Computed substitutions in a helical minibinder against the AlNc14C3G490 protein

The surface covered by the binder was formed by two helical stretches of the AlNc14C3G490 protein from Albugo, one near each end of the chain shown. Every structure, contact and binding outcome reported here was computed; none was measured in a laboratory.

Target sequence: MPTDSELLKVAALMVMRAKAIQNRLLTVQNSIRCESLEIEILEEETLNSENRLREIEIYIVEVQEDMDACHSGMTYQEYSSELRELQAERHGELDLLQQSFLMRKSHEEKKRELEVNEASLQTNLKELHMQCCNLWDWVSQTSQHAITPPLKCL

Starting binder sequence: MLDEILDEDLTEEEKEAIKEALKQLMENPEGAKLFYNIAKKLLEDEEYREKIKKDLGEDGPMFNIVKNFAKAVYFKVGEEMRKKEEEEQ

On the target, the N-terminal stretch offered nonpolar side chains such as Leu8, Ala12 and Val15, with charged Asp4, Lys9 and Lys19 among them. The C-terminal stretch added Leu125, Leu128, His129 and Trp136. The binder was an 89-residue minibinder with four helices. Its starting version had no reliably modelled placement on the target, so its early contacts could not be assigned. Each trial below was compared with the template, meaning the best design up to that point.

1. The first substitution was Y48L, in helix 3 of the binder. No dependable contact could be listed for Tyr48 in the template. Predicted affinity fell, and the starting design remained the template. Leu48 had no reliable placement either, so the contacts did not explain the result. The change removed both an aromatic ring and a hydroxyl able to hydrogen bond, and the loss of one or both may have mattered.

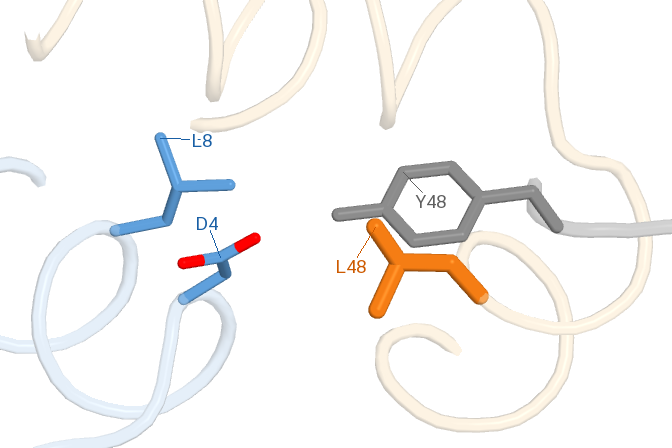
Close-up of Y48L, with the old side chain in gray, the new one in orange and target residues Asp4 and Leu8 in blue. The close-ups each come from a single predicted structure, whose polar contacts are dashed; only those that persist from model to model count as bonds in the text.

2. A21K/Q24V/L25Y changed three positions in binder helix 1. Ala21, Gln24 and Leu25 had no dependable contacts in the template. The triple variant was a poorer predicted binder, and the template was kept. The new residues were not reliably placed. The set added a positive charge, replaced a polar side chain with a nonpolar one and exchanged leucine for a larger aromatic residue. Which of these was responsible could not be told.

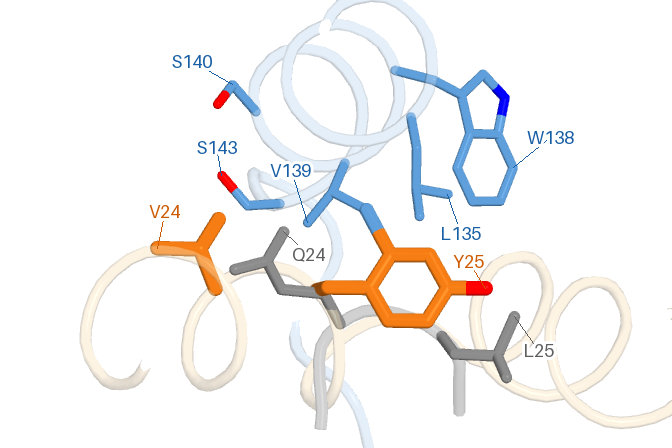
Close-up of Q24V and L25Y, the old binder laid onto the new pose, with target residues Leu135, Trp138, Val139, Ser140 and Ser143.

3. I52M/D55H altered two positions in binder helix 3, again with no trustworthy contacts beforehand. Predicted binding was weaker than the template's, and neither substitution was carried forward. Met52 and His55 also lacked a reliable placement. Met52 stayed nonpolar, whereas His55 gave up the negative charge of aspartate; that loss is a possible cause, but the pair was not separated.

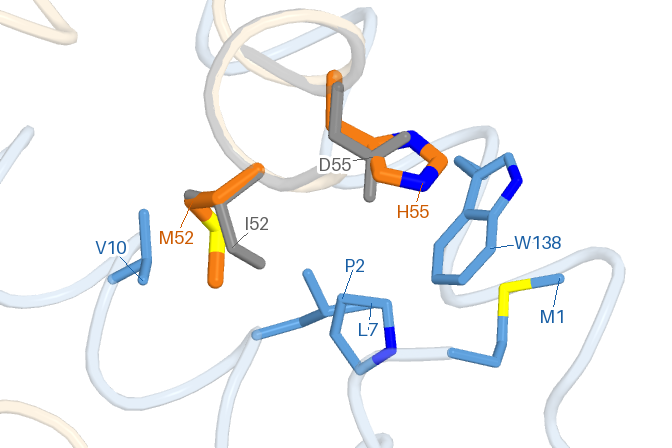
Close-up of I52M and D55H, the old binder laid onto the new pose, with target residues Met1, Pro2, Leu7, Val10 and Trp138.

4. V66F placed a larger, aromatic side chain in binder helix 4. Val66 had no assigned partner on the target. The variant ranked below the template in predicted affinity, so Val66 was retained. Phe66 could not be placed with confidence. Both residues are nonpolar, so the extra bulk is the likelier reason, though the contacts could not confirm it.

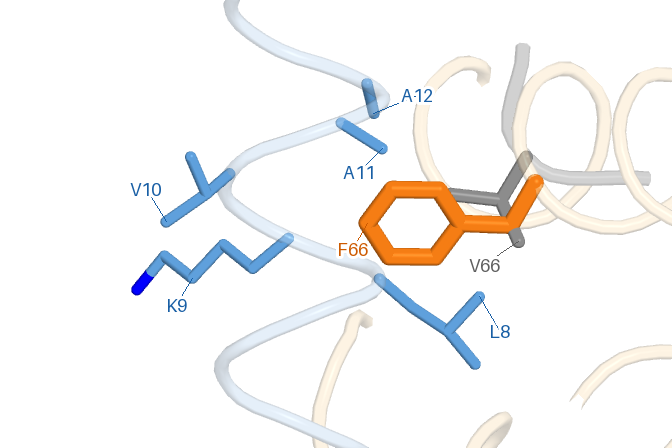
Close-up of V66F, with target residues Leu8, Lys9, Val10, Ala11 and Ala12.

5. E13R/E20S removed two negative charges from binder helix 1, reversing one and replacing the other with a small polar side chain. Neither glutamate had a dependable contact in the template. Predicted binding was essentially unchanged, and the template stayed as it was. No reliable contacts appeared for Arg13 or Ser20. The two effects may each have been small, or may have offset one another.

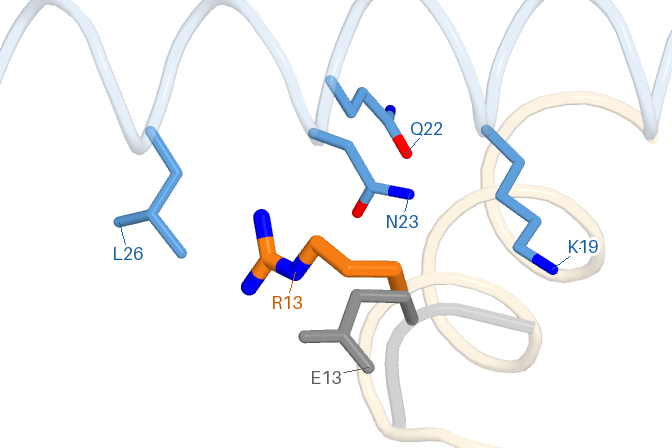
Close-up of E13R, with target residues Lys19, Gln22, Asn23 and Leu26.

6. E27K/M81L combined a charge reversal in helix 1 with a nonpolar exchange in helix 4. Contacts for Glu27 and Met81 were unassigned beforehand. Predicted affinity rose, and the double variant became the new template. Lys27 made only a marginal approach to the target's Cys133, while Leu81 had no lasting contact with the target. These contacts did not account for the gain, and the credit could not be divided between the two substitutions.

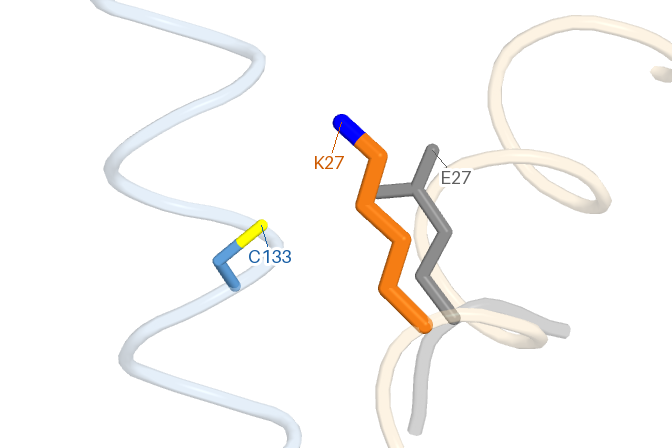
Close-up of E27K, with target residue Cys133.

7. M62D was made in binder helix 4. In the new template, Met62 rested against the target's Lys9, Ala12 and Leu13. The variant was a poorer predicted binder, and Met62 was kept. Asp62 had no reliably modelled placement. A likely reason is that a charged side chain was poorly suited to the nonpolar surroundings of Ala12 and Leu13, even with Lys9 nearby.

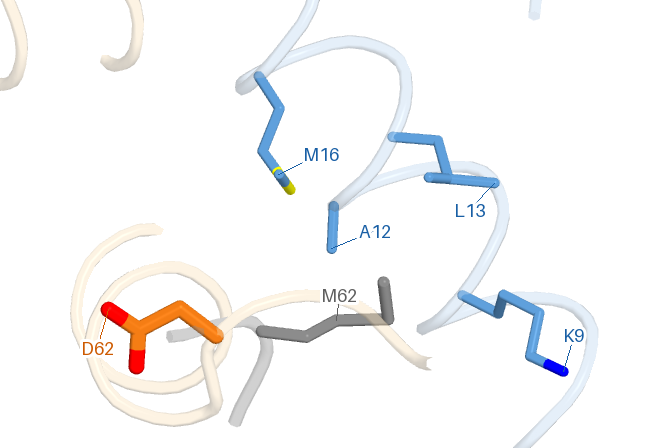
Close-up of M62D, with target residues Lys9, Ala12, Leu13 and Met16.

8. E20R/L56N joined a charge reversal in helix 1 to a polar replacement in helix 3. Glu20 had lain against the target's His129, and Leu56 against its Lys9. Predicted affinity fell sharply, and both original residues stayed in the template. Neither Arg20 nor Asn56 was placed with confidence. Positive charge near His129, or the loss of a nonpolar side chain over Lys9, could have contributed; the trial did not separate them.

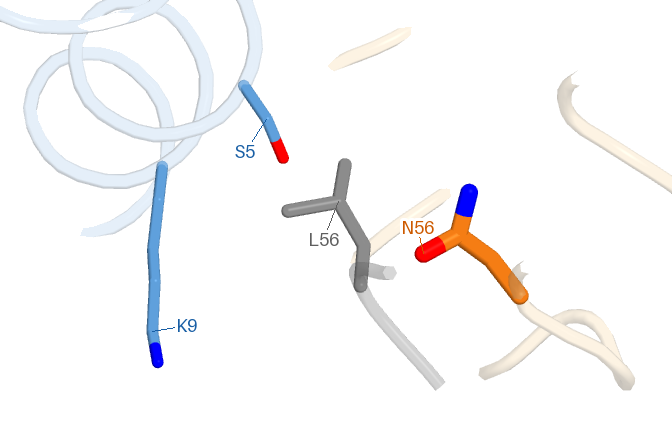
Close-up of L56N, the variant laid onto the earlier design's pose, with target residues Ser5 and Lys9.

9. E20F returned to the same helix 1 position on its own. Glu20 still touched only His129 of the target. The substitution gave stronger predicted binding and was carried into the template. Phe20 reached Ala18, Leu125, Leu128 and His129. Nearby, the binder's Gln24 gained a hydrogen bond to His129, and Lys27 came to rest against the same residue. The probable reason is that a nonpolar aromatic ring suited the two leucines better than a charged carboxylate.

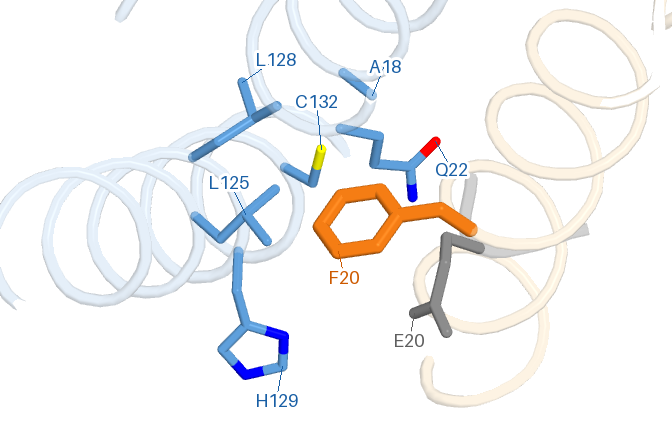
Close-up of E20F, with target residues Ala18, Gln22, Leu125, Leu128, His129 and Cys132.

10. F35Y added a hydroxyl to an aromatic side chain in binder helix 2. Phe35 had been in contact with the target's Leu7, Leu8, Ala11 and Trp136. The variant was a better predicted binder and became the template. Tyr35 kept its contacts with Leu7, Ala11 and Trp136, lost the one with Leu8 and formed a hydrogen bond to the backbone of Leu7. The binder's Ile38 also gained contact with Leu7, while its Asn28 moved away from Trp136. The added hydrogen bond, made without giving up the ring, is the likely source of the gain.

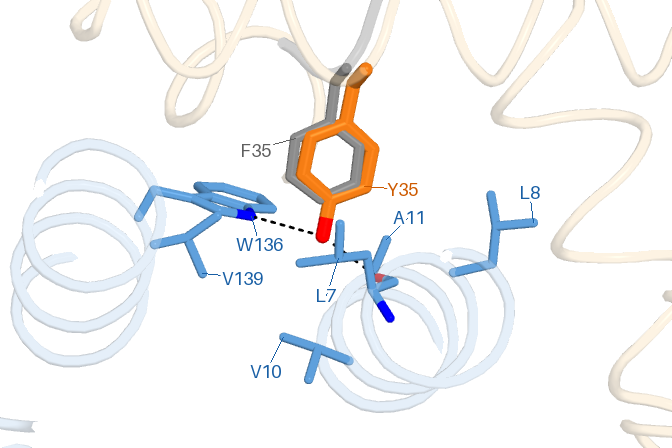
Close-up of F35Y, with target residues Leu7, Leu8, Val10, Ala11, Trp136 and Val139.

11. A17I/F69M changed helices 1 and 4. Ala17 had sat against the target's Val15, Ala18 and Lys19, and its backbone had hydrogen bonded to Gln22. Phe69 had touched Ala11. Predicted binding was much weaker, and the template was left unchanged. Neither Ile17 nor Met69 had a reliable placement. Ile17 may have been too bulky for a closely approached site, but the loss of the aromatic ring at position 69 could equally have contributed.

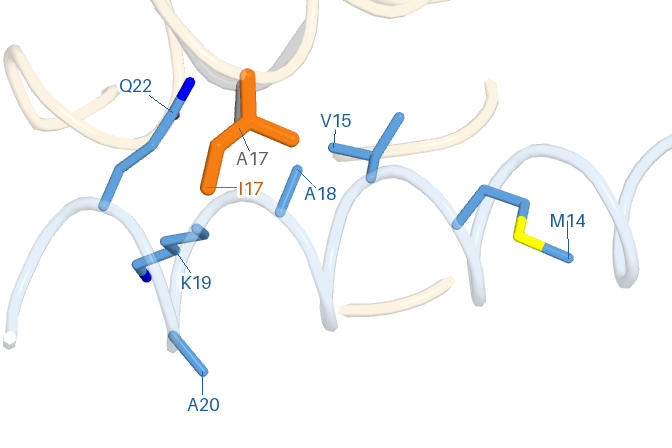
Close-up of A17I, the variant laid onto the earlier design's pose, with target residues Met14, Val15, Ala18, Lys19, Ala20 and Gln22.

12. Q24A/G31A/L56V introduced small or slightly shortened nonpolar side chains in helices 1, 2 and 3. Gln24 had hydrogen bonded to the target's His129 and also touched Cys132 and Trp136. The backbone of Gly31 had hydrogen bonded to Ser140, and Leu56 had covered Lys9. Predicted affinity rose, and all three substitutions entered the template. Ala24 and Ala31 both lay against Trp136, and Val56 kept the contact with Lys9. The binder's Leu34 now met Met1, and the backbone of its Asp55 hydrogen bonded to Lys9. The hydrogen bonds from positions 24 and 31 were no longer present. Nonpolar contact with Trp136 may have compensated, but no single substitution could be credited.

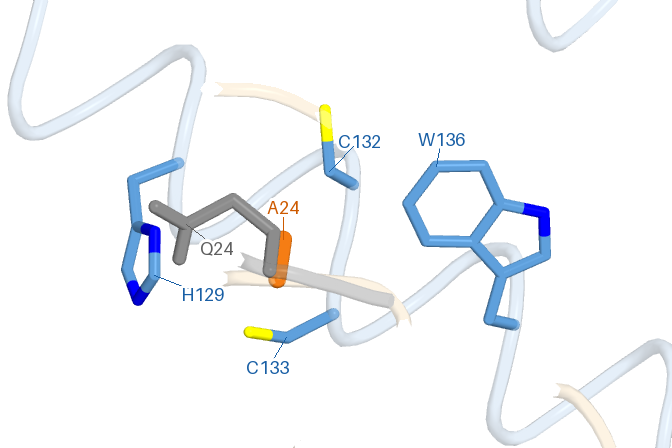
Close-up of Q24A, with target residues His129, Cys132, Cys133 and Trp136.

13. Y35W enlarged the aromatic side chain in binder helix 2. In the template, Tyr35 hydrogen bonded to the backbone of the target's Leu7 and to Trp136, and lay against Leu7, Ala11 and Trp136. Predicted binding was weaker with tryptophan, so Tyr35 was retained. Trp35 touched Leu7, Leu8, Ala11 and Trp136 but made neither hydrogen bond. Elsewhere on the binder, Glu13 gained contact with Lys19, whereas Ala24 lost Trp136, and Leu34 and Ile38 both lost Leu7. As with the earlier phenylalanine, ring contact without the hydrogen bond to Leu7 seemed insufficient to match tyrosine.

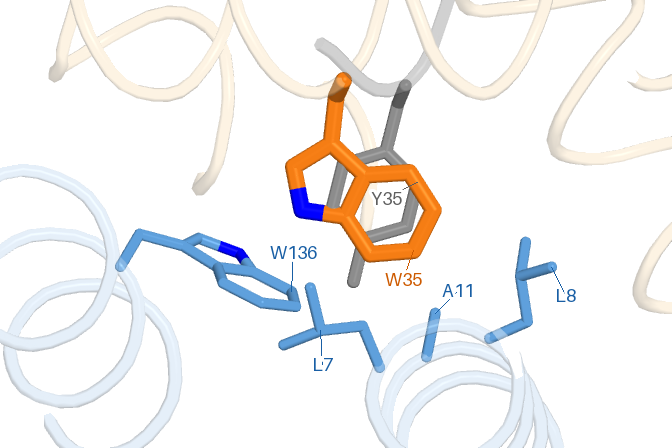
Close-up of Y35W, with target residues Leu7, Leu8, Ala11 and Trp136.

14. F63W was tested in binder helix 4, where Phe63 had no lasting contact with the target. The variant was predicted to bind about as well as the template, which was kept. Trp63 made no lasting contact either. The simplest inference is that this position lay outside the interface, so exchanging one aromatic residue for another had little to act on.

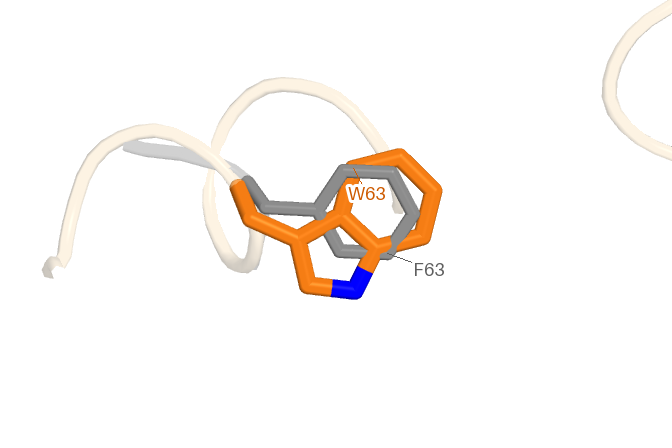
Close-up of F63W; no target residue is close enough to be drawn.

15. F20K exchanged the helix 1 aromatic residue for a flexible, positively charged one. Phe20 had lain against the target's Ala18, Leu125, Leu128 and His129. The variant was a far poorer predicted binder, and Phe20 stayed in the template. Lys20 was not reliably placed. Loss of the nonpolar ring, together with a charge set among the target's leucines, is the likely reason.

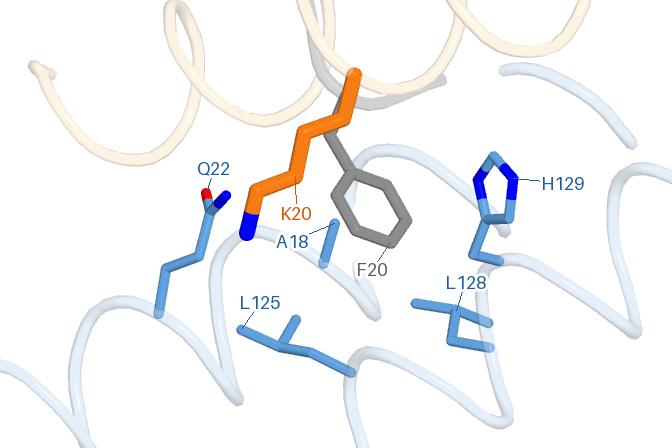
Close-up of F20K, the variant laid onto the earlier design's pose, with target residues Ala18, Gln22, Leu125, Leu128 and His129.

16. A31K/L34K/I65L placed two lysines in binder helix 2 and exchanged one nonpolar residue for another in helix 4. Ala31 had touched the target's Trp136, Leu34 had touched Met1 and Leu7, and Ile65 had rested against Ala12, Val15 and Met16. Predicted affinity dropped by a large margin, and the template was retained. Lys31 contacted Trp136 and Ser140, Lys34 kept only a slight contact with Leu7, and Leu65 met the same three residues as before. Elsewhere on the binder, Ala24 lost Trp136, Lys27 lost His129 and Asn28 lost its hydrogen bond to Ser140. A charge in place of Leu34 is a plausible cause, although the three changes were not tested apart.

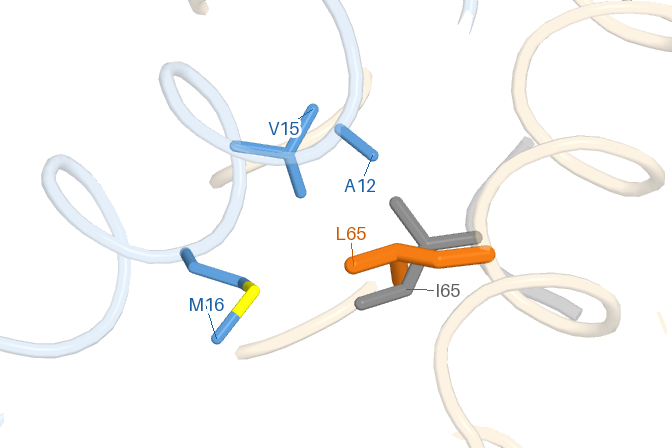
Close-up of I65L, with target residues Ala12, Val15 and Met16.

The best design overall was therefore the template from trial 12, carrying E20F/Q24A/E27K/G31A/F35Y/L56V/M81L relative to the start. It was a far better predicted binder than the starting design, and its interface was modelled with confidence.

Final binder sequence: MLDEILDEDLTEEEKEAIKFALKALMKNPEAAKLYYNIAKKLLEDEEYREKIKKDVGEDGPMFNIVKNFAKAVYFKVGEELRKKEEEEQ

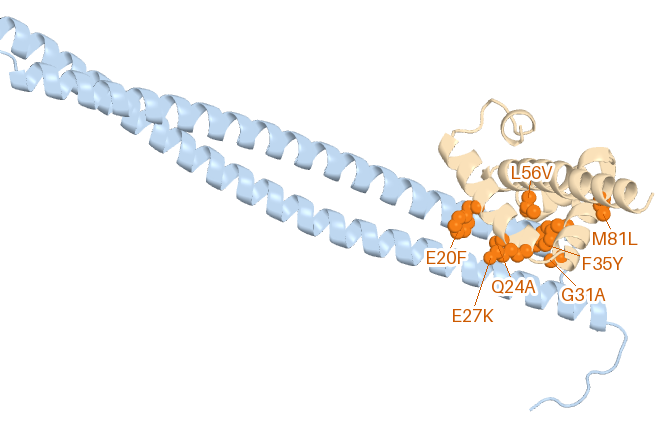
The whole final complex, with the target in pale blue, the binder in pale orange and the side chains that differ from the start as orange spheres.

For this target, the predictions favored a nonpolar core with polar contacts around it. The clearest positions were 20 and 35 of the binder. Position 20 called for a nonpolar aromatic side chain against the target's Leu125, Leu128 and His129: phenylalanine improved on glutamate, and lysine was much worse. Position 35 favored tyrosine over both phenylalanine and tryptophan, consistent with a need for ring contact plus a hydrogen bond to the backbone of Leu7.

Met62 was best left nonpolar beside Ala12 and Leu13, and Val66, which lay against Leu8 in the final model, was best not enlarged to phenylalanine. Small residues at 24 and 31 fitted beside Trp136, and valine at 56 served over Lys9, but these three gained as a group. Ala17, Leu34 and Phe69 also appeared worth keeping, with less certainty because their replacements were tested in combinations.

At the edge, Tyr48 hydrogen bonded to the target's Asp4 in the final model, and its replacement by leucine was unfavorable. Asp55 hydrogen bonded to Ser5, though its replacement was tested only alongside that of Ile52. Lys41 and Glu14 formed salt bridges with Asp4 and Lys19, respectively; neither was varied. The predictions advised most strongly against charge at position 20 and also disfavored aspartate at 62. They gave reason for caution about lysine at 34 and added bulk at 17.